Q: What chemical problem does this site pose?

A: The target, a glucosaminidase domain-containing protein from Vibrio, presents aromatic rings beside a helix that mixes alanines with polar residues. A binder must cover the greasy patches while satisfying the polar groups between them.

Q: The target sequence is: MLTRKCLVWLVVIFSAQCLADDYKKDYSAASAEYGVPKQVLYAIGLKESGITTSLDEYRPWPYTLNIYGKDYRFNSLSNACTALTAALKKTEAIDIGETQLHWKYQKVDGVEPCDYFDRRTSLKQTSVVLLNCYKQHQNWVSAAGCYHFPKGGVVAEKYMRSYANILESVIKEDW

The starting design, a 74-residue minibinder, is: NEDEEEEEAQREVLRAYEKVQEAVEDFADGKGTAKEALKKALEFVATASQKGIDAAEVDPDIGVMIALLRVFAQ

How firm is the evidence?

A: The structures and binding effects, however plausible, are computed and not measured.

Q: Which binds more tightly, the V64A variant or its parent sequence, the best design so far?

A: Neither; they are predicted to be about equivalent. Val64, in the binder's third helix, rests against target Tyr72 and Phe74. Alanine keeps only Phe74, but binder Leu68 picks up target Ala83, perhaps compensating. The parent sequence stays.

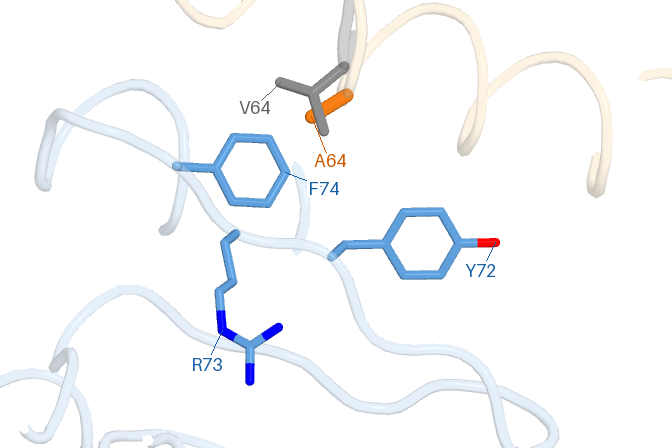
V64A near target Tyr72 and Phe74, with the old side chain gray, the new one orange and target residues blue. Dashes in these pictures mark polar contacts in a single prediction; the text follows the consensus of the predictions, so the two can differ.

Q: A colleague thinks G52Q binds more poorly than the parent sequence. Is that true?

A: Yes, it is predicted to be far worse. Binder Gly52 has no stable target contact, yet the variant finds no reliable binding mode. Contacts don't explain this; the loop may need glycine's backbone freedom.

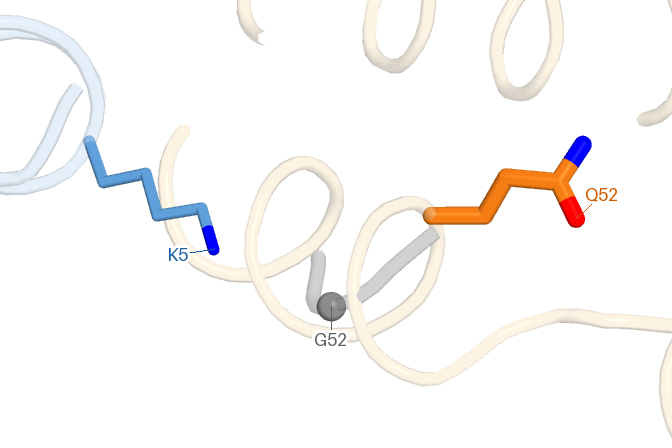
G52Q overlaid on the earlier pose, near target Lys5.

Q: True or false: G30A with I53E changes binding very little.

A: False; predicted binding deteriorates sharply. Both are binder loop positions: Gly30 grazes target Lys89, and Ile53 makes no lasting contact. The variant cannot be placed with confidence. Either mutation might disturb its loop, but neither can be singled out.

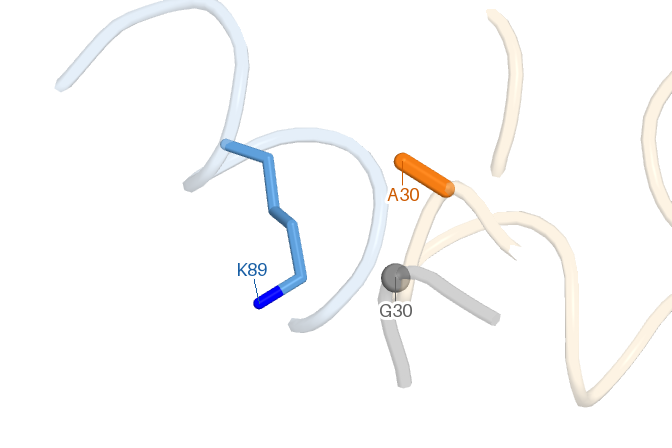
G30A overlaid on the earlier pose, near target Lys89.

Q: Does E6Q leave binding unchanged?

A: Yes, essentially, in the prediction. Glu6, in the binder's first helix, loses its contact with target Met1 on becoming glutamine, while binder Leu68 gains target Ala83. Neither the charge nor the Met1 contact seems important. The parent sequence stays.

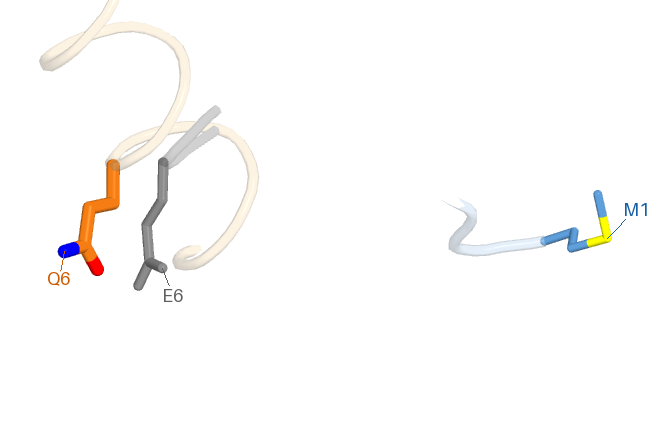
E6Q beside target Met1.

Q: Does Q10W with L68K make a weaker binder?

A: Yes, a much weaker one is predicted, with no dependable pose. Binder Gln10, in the first helix, has no steady target contact, whereas Leu68, in the third, lies against target Ile67 and Tyr72. A charge probably suits that greasy patch badly, though the tryptophan could contribute.

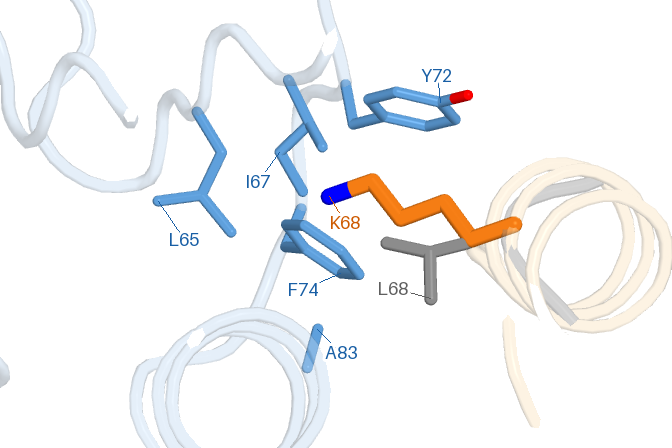
L68K overlaid on the earlier pose, near target Ile67, Tyr72 and Phe74.

Q: Compare L68R alone with the parent sequence: which binds more tightly?

A: The parent sequence, by a wide predicted margin. Again no convincing complex forms, so replacing binder Leu68 is enough by itself. Burying arginine's charge against target Ile67 and Tyr72 would presumably be costly.

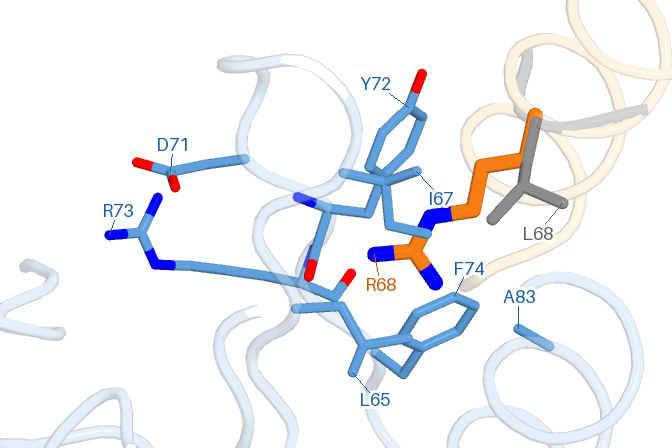
L68R overlaid on the earlier pose, near target Ile67, Tyr72 and Phe74.

Q: Is my colleague right that F72H binds more poorly?

A: Yes, far more poorly in the model. Phe72, in the binder's third helix, covers target Ala87 and Lys90; histidine only brushes them. Binder Val71 also loses target Tyr68, though binder Met65 gains target Phe74. The smaller, more polar ring seems a poor cover for this surface.

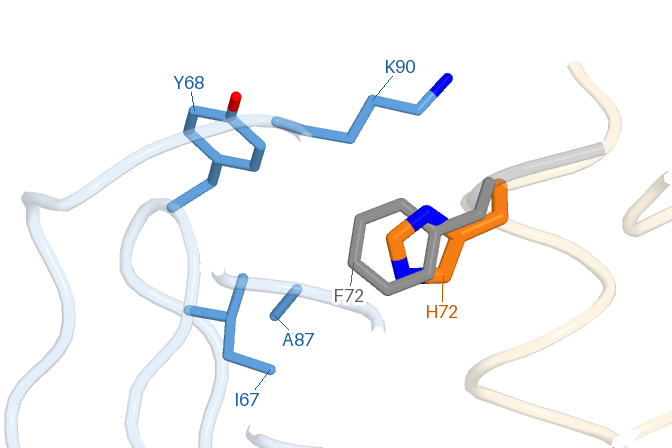
F72H beside target Ala87 and Lys90.

Q: True or false: V24A with A28Q makes little difference.

A: False; predicted binding improves, and this becomes the parent sequence. Both lie in the binder's first helix. Val24 only skims target Thr82, whereas Ala24 sits against it. Ala28 touches target Thr85 and Ala86; Gln28 instead reaches Cys81 and hydrogen-bonds to Thr82 and the Ser78 backbone.

Binder Phe27 gains target Thr85, and Met65 gains Phe74 and Thr82. Binder Asp61 loses its bond to the target Ser76 backbone, and Val71 leaves Tyr68. Glutamine's amide plausibly suits this polar stretch, but the two mutations share the credit.

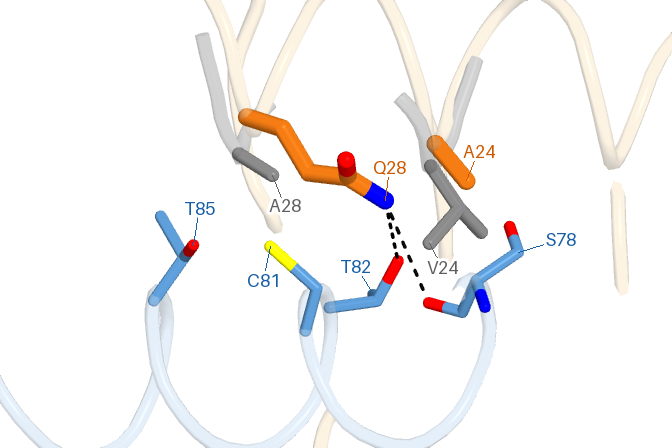
A28Q and V24A near target Ser78, Cys81 and Thr82, with the old binder overlaid on the new pose.

Q: Does L68V with F72Y leave binding unchanged?

A: No, predicted binding goes down. Binder Leu68 now lies against target Tyr72 and Phe74; valine trades Phe74 for Ala83. The binder's new tyrosine keeps phenylalanine's contacts with target Ala86, Ala87 and Lys90 and adds Ile67, but binder Met65 loses Phe74 and Ala83. Poorer coverage of Phe74 may be the cost, though neither mutation is isolated.

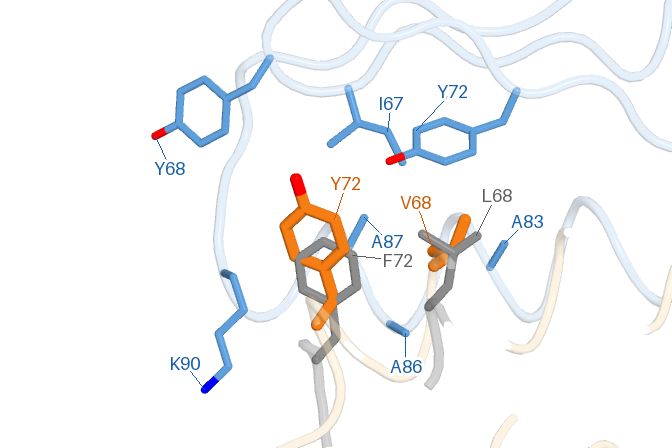
F72Y and L68V near target Ile67, Tyr72, Ala83 and Lys90.

Q: Does F27I with M65R weaken the binder?

A: Yes, greatly, by prediction. Binder Phe27 spans target Thr82, Thr85, Ala86 and Lys89; isoleucine keeps only the last two. Met65, in the binder's third helix, touches target Phe74, Asn79, Thr82 and Ala83; arginine retains only Asn79, with a hydrogen bond. The binder shifts, and its Gln28 loses target Ser78 and Cys81. A new polar bond apparently cannot repay so much lost packing.

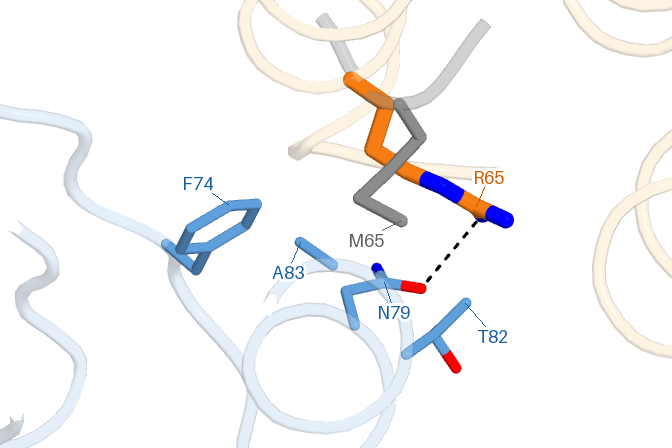
M65R among target Phe74, Asn79, Thr82 and Ala83.

Q: Which binds more tightly, the variant with L14F and L68Y or the parent sequence?

A: The parent sequence is predicted to, by far. Leu14, in the binder's first helix, makes no stable target contact, while Leu68 meets target Tyr72 and Phe74. The variant has no trustworthy pose. Tyrosine may crowd those rings, although L14F could also disturb the binder.

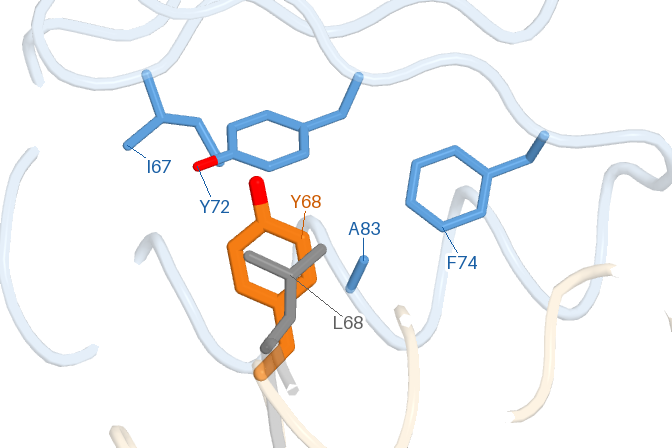
L68Y near target Ile67, Tyr72 and Phe74.

Q: My colleague expects L68F to bind more poorly. Do you agree?

A: Yes, the predicted loss is large. Binder Phe68 keeps target Tyr72 and adds Ile67, Ala83 and Ala87, but gives up Phe74. Taken with the other replacements, this suggests that leucine's shape matters as well as its greasiness.

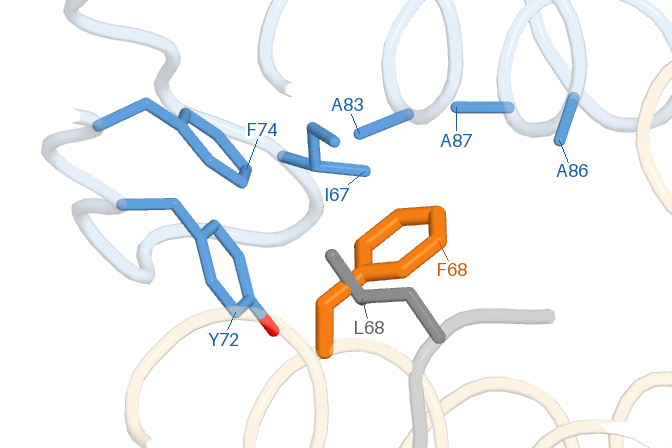
L68F among target Ile67, Tyr72, Phe74, Ala83 and Ala87.

Q: True or false: Q28I with I53T hardly changes binding.

A: False; modelled binding deteriorates. Binder Ile28 cannot make glutamine's side-chain hydrogen bonds to target Ser78 and Thr82. It lies on Thr82, Thr85 and Ala86, its backbone bonding to Lys89, and the binder shifts. I53T removes a faint contact with target Trp9. Losing the amide is the likelier cause, but that is an inference.

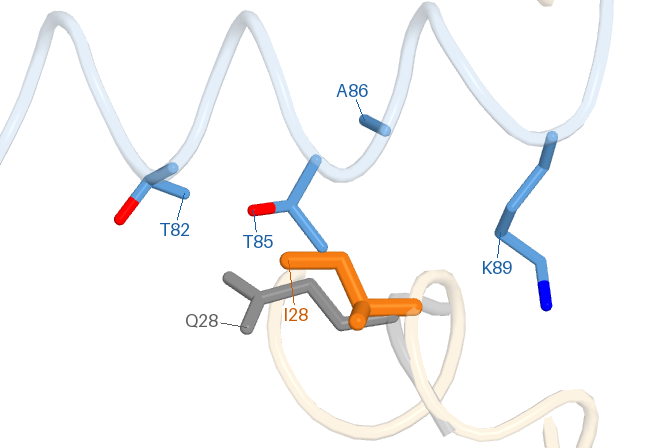
Q28I near target Thr82, Thr85, Ala86 and Lys89, with the old binder overlaid on the new pose.

Q: Does L69F leave binding unchanged?

A: No, predicted binding falls steeply. Leu69, in the binder's third helix, only grazes target Thr82 and Ala86, yet with phenylalanine no reliable complex emerges. The ring may not fit, either at the interface or within the binder.

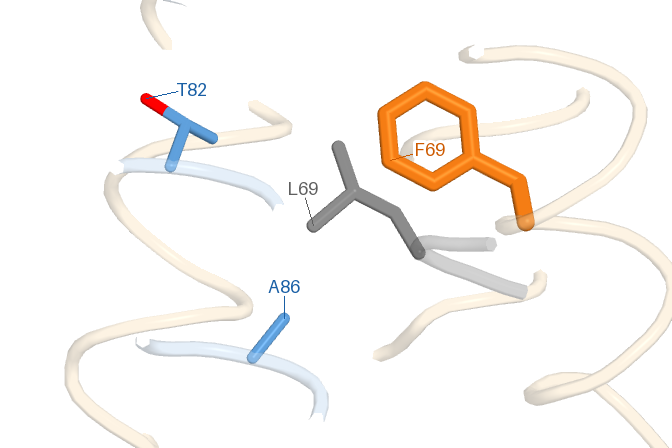
L69F near target Thr82 and Ala86.

Q: Does Q74I make a weaker binder?

A: No, a stronger one is predicted, and it becomes the parent sequence. Gln74, at the binder's C-terminus, hardly meets target Lys90; Ile74 hydrogen-bonds to it through the backbone. The side chain's role is unclear, though it may help position the chain end.

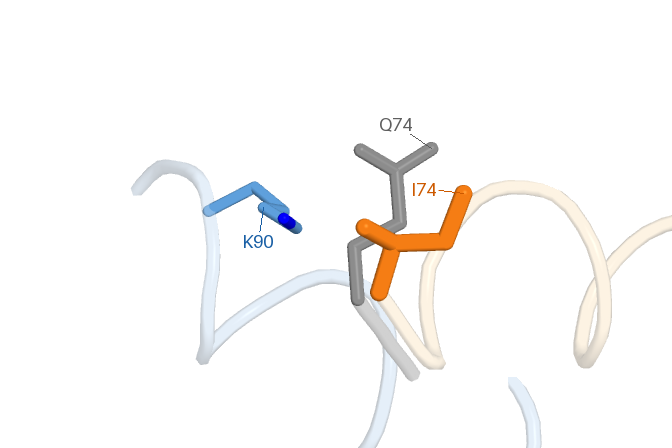
Q74I beside target Lys90.

Q: Compare V64A, made on this parent sequence, with the parent itself: which binds more tightly?

A: The parent, by a large predicted margin. Binder Val64 touches target Tyr72 and Phe74, and this time alanine holds neither. Its earlier tolerance apparently depends on context, perhaps on how the binder is seated.

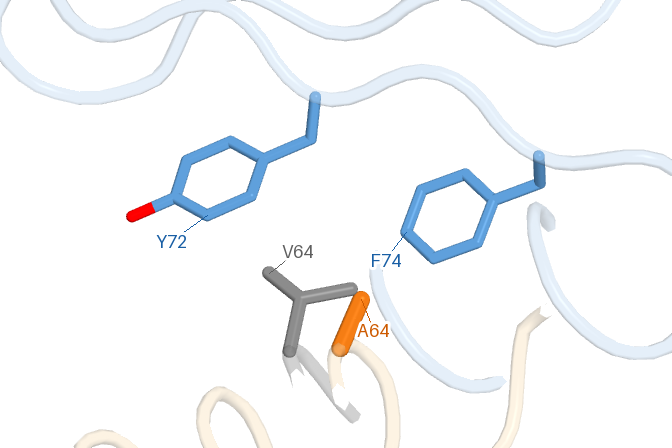
V64A near target Tyr72 and Phe74.

Q: Which design is best overall?

A: The one carrying V24A, A28Q and Q74I, predicted to bind far better than the start, with a confidently modelled interface.

Its sequence is: NEDEEEEEAQREVLRAYEKVQEAAEDFQDGKGTAKEALKKALEFVATASQKGIDAAEVDPDIGVMIALLRVFAI

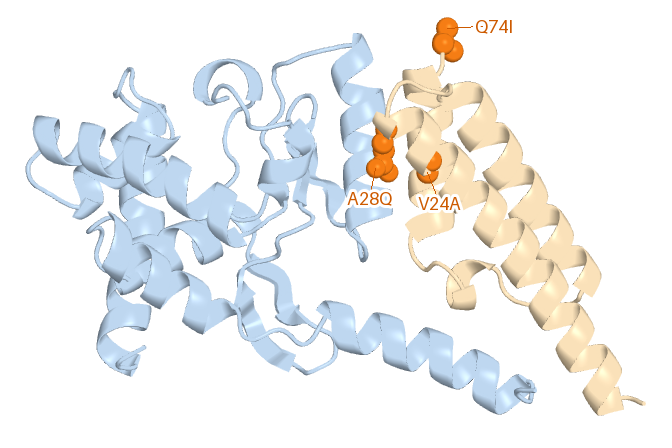
The final complex, with the target pale blue, the binder pale orange and the changed side chains as orange spheres.

Q: What does this target want from a binder?

A: The predictions favor a closely fitted nonpolar face. Binder Val64, Met65 and Leu68 cover target Phe74 and its neighbors, while binder Phe27 and Phe72 lie along the target helix. Around them, they favor polar anchors: binder Gln28, alongside a small Ala24, bonding to target Ser78 and Thr82, and the Ile74 backbone bonding to Lys90. Binder Asp59 and Asp61, never varied, bond to target Asn79, with Asp61 also holding Asn75.

They disfavor charge or aromatic bulk at binder position 68, phenylalanine at 69, histidine at 72, trimming Val64 in the final design, and replacing loop Gly52 with glutamine.